The starting design is a 79-residue minibinder that lays two helices against the bacterial phosphocarrier protein HPr. Every structure and outcome described here is computed, not measured.

Target sequence: MKHEQTFTIINRLGLHARAAAKFVTTASQFNADIHVSRDSRQVNGKSIMGVMMLAAAKGTEIEVTAEGDDAESALQAIGELIANFFGEGQ

Starting binder sequence: SEEDQKEREIKEAEQFLEYIKKIKKRIKATKGDKEKLANLKDEFKIVVEILRKKLKKHYKRFGDKRALKLLEELDEAVN

The predicted pose of the binder on its target:
């Protein structure tokens, strides 16, 4: 089953190295195929180099697509991570 | 396939090297903002090690000499 959701990056530094690592760690907990898109550029959501190359700064919208049995849970976990500023406090 | 994986990895590494060079240019261009400069330098340090590790693993797995060439280019970009 394919699920798709748009998130806004709200942490101060955006998808920089440490945030991207947490994104990838979270995404990798799920069996679903996960892809992240920004401005028509799509990357593998389980690749730290891919995620970082999106260069998603604060205020950027990203589209996350998850496909697999746990896709809905994957999107929920990613949404919670983003909403919590990737654990950065800001 | 294994050959497809090898080609995707080297292509991604090449793109990431260009990304790293852009960060270095931003560091050089950043003046007067100590916090931004510190964040860029920290990012640079992290991304260099990510690519170095990936290239070493790629060479160990595939024997792909292109990874050795990219490691040399990375070392030059760091200097």
């Amino acid at each position: 089953m394919k699920h798709e959701q748009t998130f806004t990056i709200i942490n101060r530094l955006g998808l920089h190295a440490r945030a991207a690592a947490k994104f990838v760690t979270t995404a990798s907990q799920f069996n679903a195929d996960i892809h992240v898109s920004r401005d028509s550029r799509q990357v593998n959501g389980k690749s730290i180099m891919g995620v970082m190359m999106l260069a998603a700064a604060k205020g950027t919208e990203i589209e996350v697509t998850a496909e697999g049995d746990d896709a809905e849970s994957a999107l929920q976990a990613i949404g919670e991570l983003i909403a919590n500023f990737f654990g950065e406090g800001q | 396939s294994e050959e497809d994986q090898k080609e995707r990895e080297i292509k991604e590494a090449e793109q990431f090297l260009e990304y790293i060079k852009k960060i270095k240019k931003r560091i050089k261009a950043t003046k007067g903002d100590k916090e931004k400069l510190a964040n860029l330098k920290d990012e640079f340090k992290i991304v260099v090690e990510i690519l170095r590790k990936k290239l070493k693993k790629h060479y160990k797995r595939f024997g792909d000499k292109r990874a050795l060439k990219l490691l040399e280019e990375l070392d030059e970009a760091v200097n």

The binder's first helix meets a methionine-rich patch. Its Q15, F16 and Y19 together cover the target's M49, M52 and M53, while its E12 rests on M49 and hydrogen-bonds to S47 in a target loop. From the second helix, V47, I50 and K54 approach the same region, and E43 and I46 lie along the target's H16, A17 and R18. Salt bridges join binder E35 to target R12 and binder D42 to target R18.

Each design makes one substitution in the incumbent, the best binder so far. The first is E to K at position 12, which is predicted to bind far worse than the starting design. Glutamate engages the target's S47 and M49, and lysine reverses the charge at that spot. The variant cannot be placed reliably on the target, so no particular lost contact can be blamed.

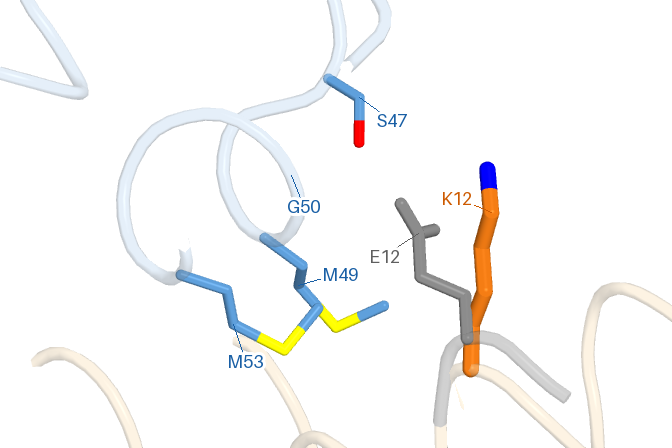
E to K at position 12, with the old side chain in gray, the new one in orange and the target's S47, M49, G50 and M53 in blue. The close-ups each come from a single predicted structure, whose polar contacts are dashed; the discussion ignores those that don't recur across predictions.

Changing I to Q at position 46 seems to do little to predicted binding. Glutamine lies against the target's A17 and R18 as isoleucine does, which suggests that this second-helix site tolerates a polar group. Binder E12 also gains a hydrogen bond to the backbone of target G50, without evident benefit. Isoleucine stays.

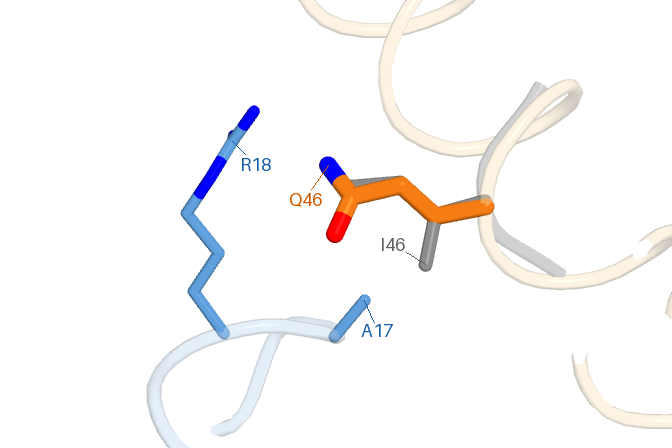
I to Q at position 46, beside the target's A17 and R18.

The next substitution is Y to F at position 19, and the modelled hold on the target is tighter. Both rings sit against the target's M52 and M53, so the difference comes down to the hydroxyl group. A wholly nonpolar ring plausibly suits these methionines better, since a hydroxyl is costly to withdraw from water without a partner. This design becomes the incumbent.

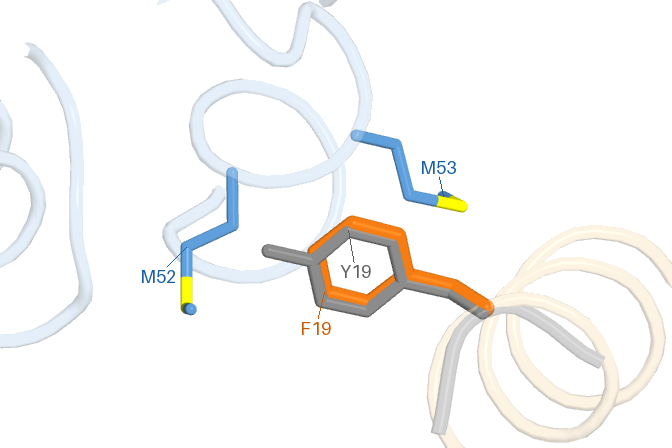
Y to F at position 19, with the target's M52 and M53.

Introducing K to Q at position 54 leaves the computed affinity about where it was. Either side chain leans on the target's M49, probably through its methylene groups, so the positive charge appears to matter little. The incumbent keeps its lysine.

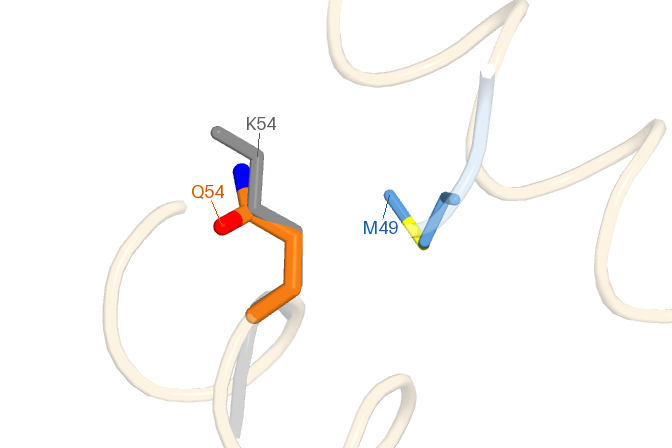
K to Q at position 54, next to the target's M49.

Modelling suggests that, with N to H at position 39, the binder gains affinity. Asparagine only grazes the target's loop residues R12 and L13, whereas histidine settles against the target's H16. The larger, flat side chain may fill space between the second helix and this loop that the amide leaves open. H39 is carried forward alongside F19.

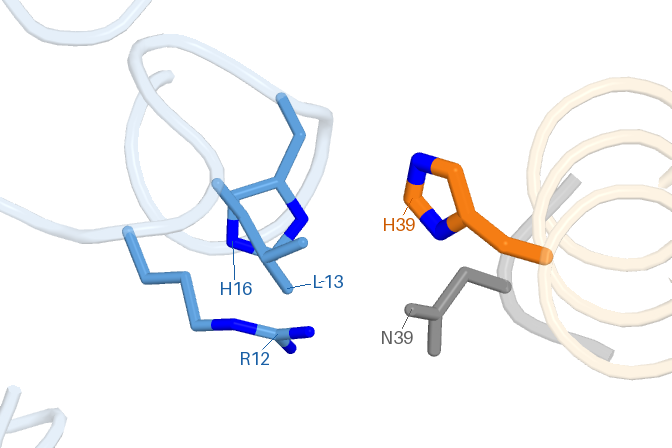
N to H at position 39, near the target's R12, L13 and H16.

With E to S at position 12, affinity is estimated to be far lower than the incumbent's. Serine loses the hydrogen bond to the target's S47 and scarcely reaches its M49. Although a hydroxyl can form hydrogen bonds, this one is presumably held too close to the binder's backbone to do so here. Glutamate is retained.

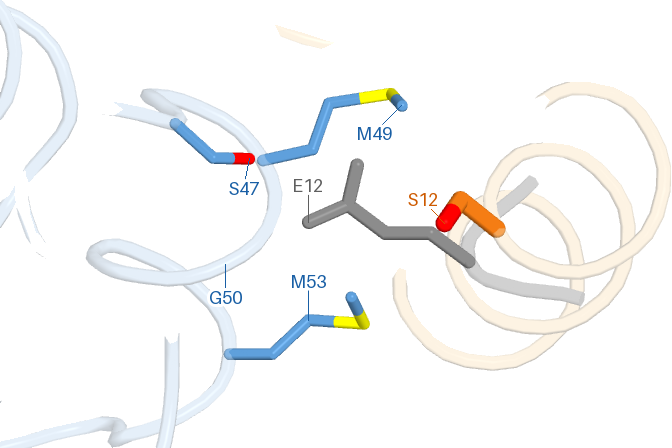
E to S at position 12, with the target's S47, M49, G50 and M53.

Against the incumbent, a design with E to D at position 43 is predicted to bind far worse. Glutamate lies against the target's H16, A17 and M52 and hydrogen-bonds to the backbone of A17. Aspartate keeps that bond and forms another to H16, and binder I46 gains contact with target R18, but position 43 no longer packs against H16 or M52. Since the charge is the same, the shorter reach is the likely cost, and the substitution is dropped.

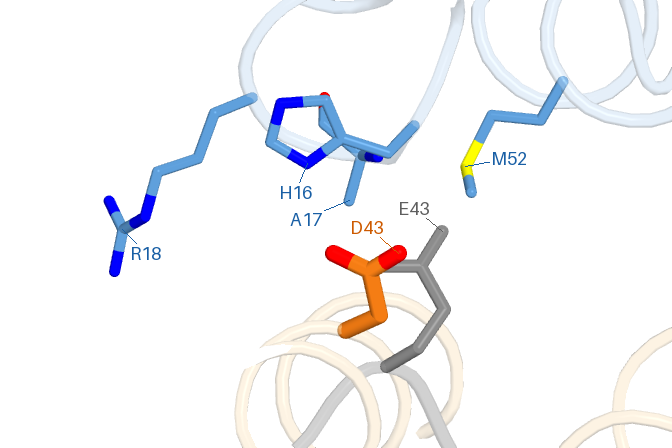
E to D at position 43, among the target's H16, A17, R18 and M52.

The change of E to M at position 12 seems to hurt predicted binding. Methionine spreads over the target's M49, G50 and M53 but gives up the hydrogen bond to its S47. Broader nonpolar contact apparently does not repay the loss of the carboxylate, and the incumbent stands.

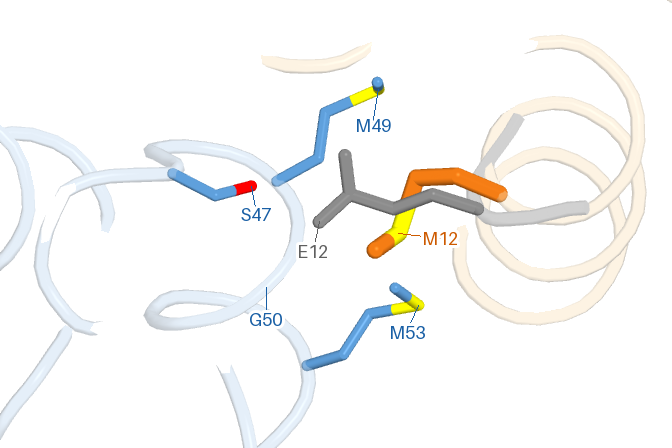
E to M at position 12, beside the target's S47, M49, G50 and M53.

For L to I at position 51, the expected hold on the target is far looser. Leucine only brushes the target's M49, and the variant has no dependable placement, so contacts do not explain the result. Isoleucine branches closer to the backbone and might disturb the second helix or its packing within the binder. Leucine stays.

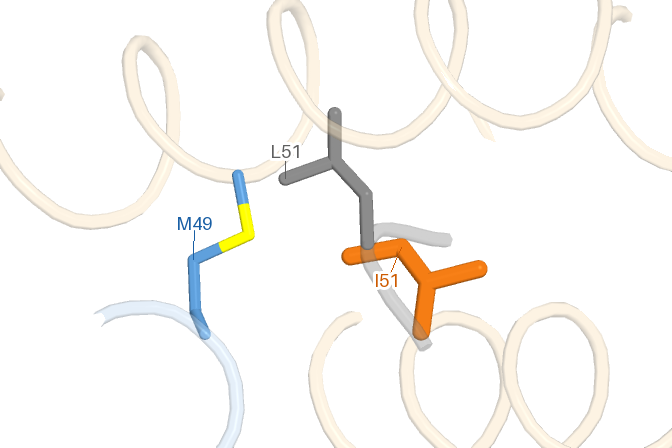
L to I at position 51, near the target's M49.

Introducing E to Q at position 43 sharply lowers the computed affinity. Glutamine is nearly the same size as glutamate, yet it loses the hydrogen bond to the backbone of target A17 and keeps only a marginal contact with target H16. Length alone is therefore not enough. A charged carboxylate is probably the better partner for a backbone NH group, and the incumbent keeps it.

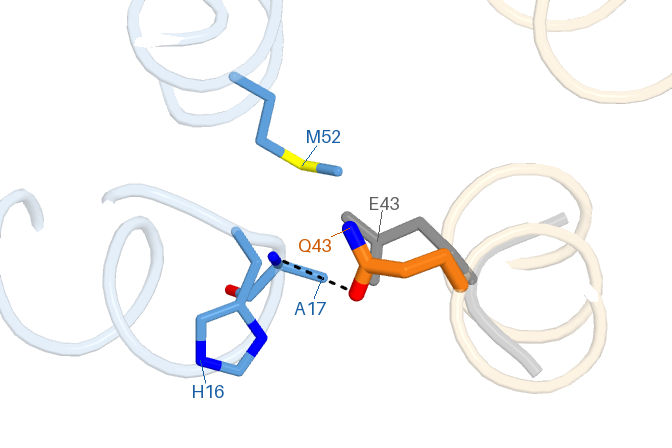
E to Q at position 43, with the target's H16, A17 and M52.

With E to R at position 43, modelling indicates that the binder loses a great deal of affinity. Arginine makes no lasting contact in place of glutamate's with the target's H16, A17 and M52, and binder I50 comes away from target M49. A bulky cation cannot accept the backbone hydrogen bond and may also be repelled by the target's R18. The design is set aside.

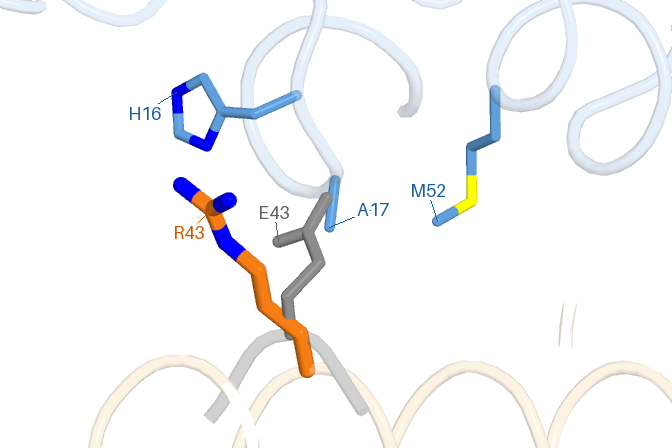
E to R at position 43, shown with the target's H16, A17 and M52.

The affinity of the design with L to K at position 51 is estimated to fall far below the incumbent's. No reliable bound arrangement emerges, and leucine's slight contact with target M49 hardly accounts for that. Taken with the isoleucine result, this suggests that leucine supports the binder's own structure, where neither a different shape nor a charge fits easily. It remains in place.

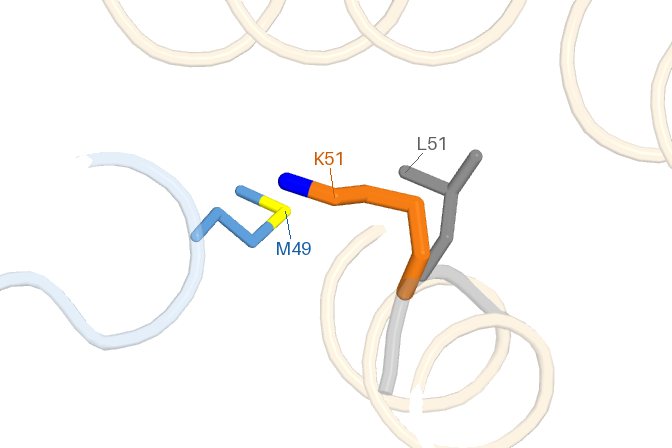
L to K at position 51 near the target's M49, with the variant superimposed on the earlier design's pose.

E to K at position 12, now made in a binder carrying F19 and H39, is predicted to bind worse than the incumbent. This time lysine hydrogen-bonds to the target's S47 and rests on its M49, just as glutamate does. Target M52 meanwhile gains contact with binder I50 and loses it with binder E43. A hydrogen bond to S47 is evidently not sufficient, and its geometry or the negative charge may matter too. Glutamate is kept.

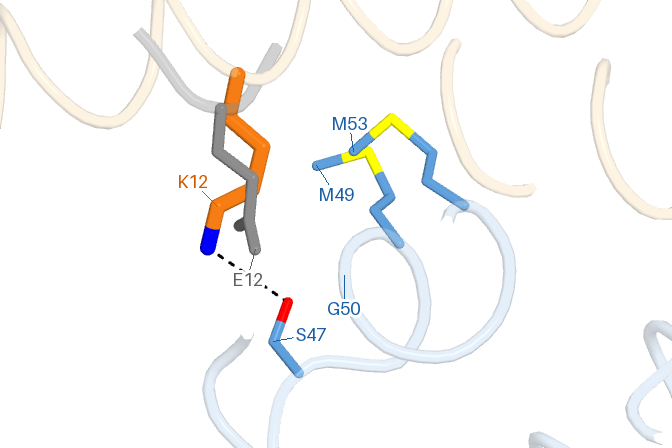
E to K at position 12, alongside the target's S47, M49, G50 and M53.

Changing F to T at position 16 appears to hurt modelled binding severely. Phenylalanine spans the target's M49, M52 and M53, while threonine merely skims its I48 and M49. The binder shifts, so that its Q15 and F19 leave target M53 for M49, its E12 loses M49, and its I46 meets target R18. The large ring probably fixes the position of the first helix on the methionine patch, and it is retained.

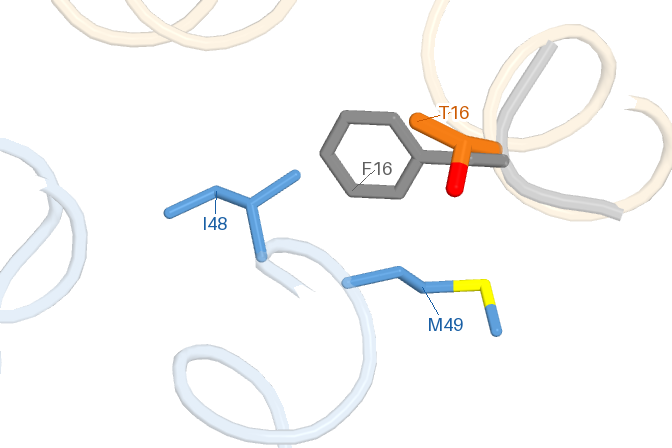
F to T at position 16 near the target's I48 and M49, with the old binder superimposed on the new pose.

With V to A at position 47, the predicted hold on the target is tighter. Valine presses on the target's M52, whereas alanine hardly reaches it, so the contacts alone do not explain the gain. The smaller side chain may relieve crowding, and alanine also favors a helix more than valine does. A47 joins F19 and H39 in the new incumbent.

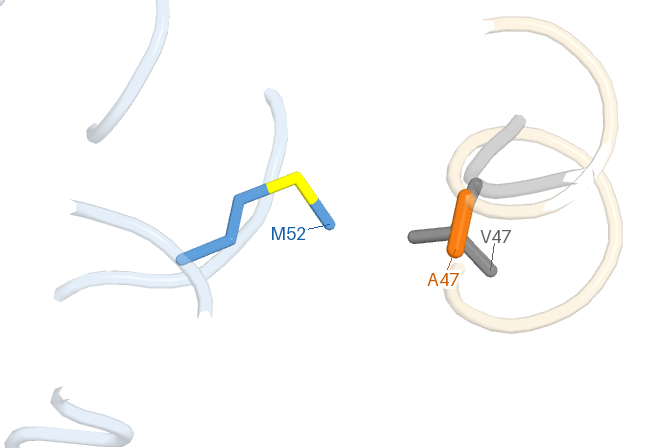
V to A at position 47, next to the target's M52.

Introducing E to F at position 12 decreases the expected affinity. Like methionine, phenylalanine covers the target's M49, G50 and M53 and forms no hydrogen bond to its S47. Added hydrophobic surface again seems a poor exchange for the acidic group, and the incumbent is unchanged.

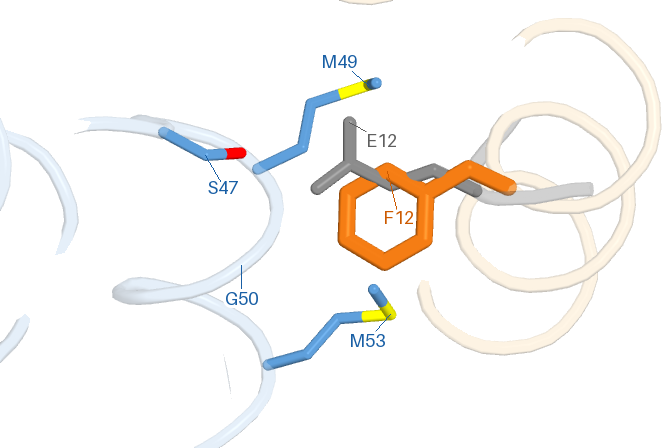
E to F at position 12, with the target's S47, M49, G50 and M53.

Modelling suggests that, with K to L at position 36, the binder retains about the same affinity. Neither side chain makes persistent contact with the target, which is probably why trading a charge for a hydrophobic group matters so little. The substitution is not carried forward.

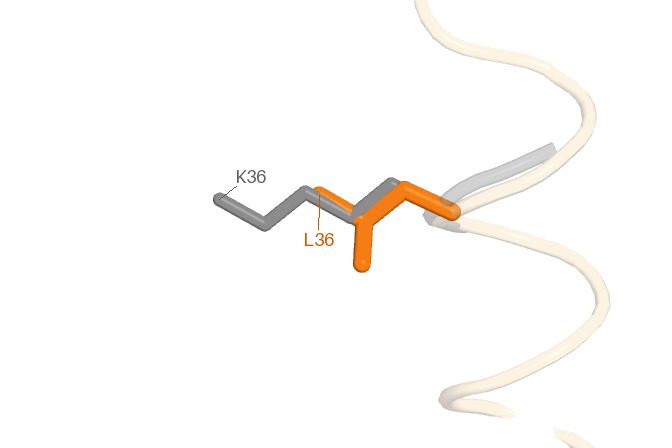
K to L at position 36, with no target residue close enough to be drawn.

For D to E at position 42, affinity is estimated to be close to the incumbent's. Both acids form a salt bridge with the target's R18, whose long, flexible side chain can presumably adjust to the extra methylene. Aspartate stays.

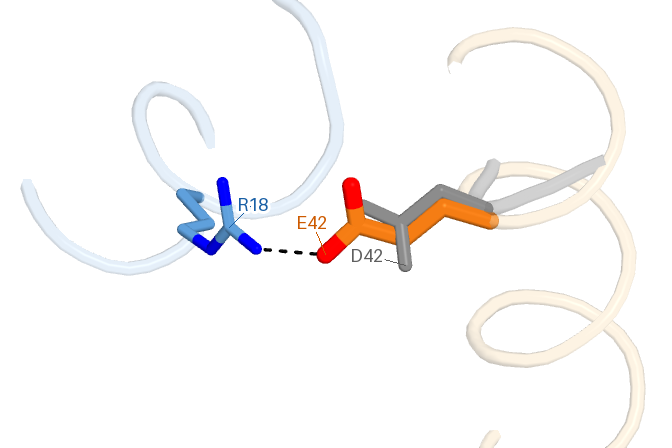
D to E at position 42, beside the target's R18.

The best design overall thus carries Y to F at position 19, N to H at position 39 and V to A at position 47. It is predicted to bind far better than the starting design, and its interface is modelled with confidence. In this complex, binder H39 rests on the target's L13 instead of H16, so its exact partner in that loop is uncertain.

Final binder sequence: SEEDQKEREIKEAEQFLEFIKKIKKRIKATKGDKEKLAHLKDEFKIAVEILRKKLKKHYKRFGDKRALKLLEELDEAVN

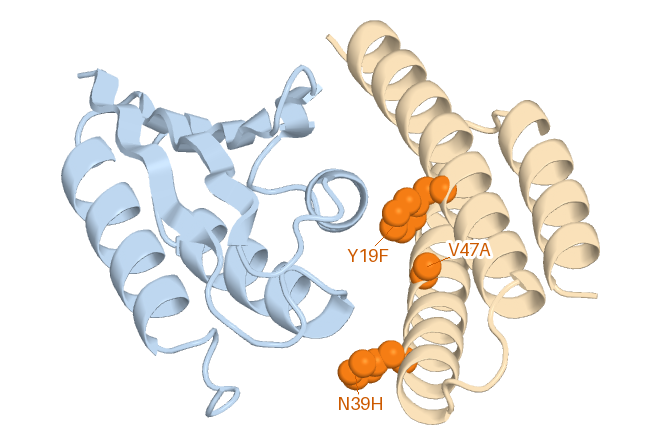
The whole final complex, with the target in pale blue, the binder in pale orange and the side chains that differ from the start as orange spheres.

The predictions favor a binder that covers HPr's M49, M52 and M53 with nonpolar aromatic rings, here phenylalanines at positions 16 and 19, and flanks them with glutamates. Binder E12 reaches the target's S47 and is preferred to short, hydrophobic or positive replacements. Binder E43 meets the backbone of target A17 and appears to need both its length and its charge. Along the second helix, histidine at position 39 suits the target's loop, and a small side chain is favored at position 47. There is more latitude elsewhere in the binder, where either acid serves at position 42, glutamine is tolerated at 46 and 54, and leucine at 36. The changes to avoid are replacing E12 or E43, shrinking F16, and disturbing L51, which matters greatly to predicted binding although it scarcely meets the target.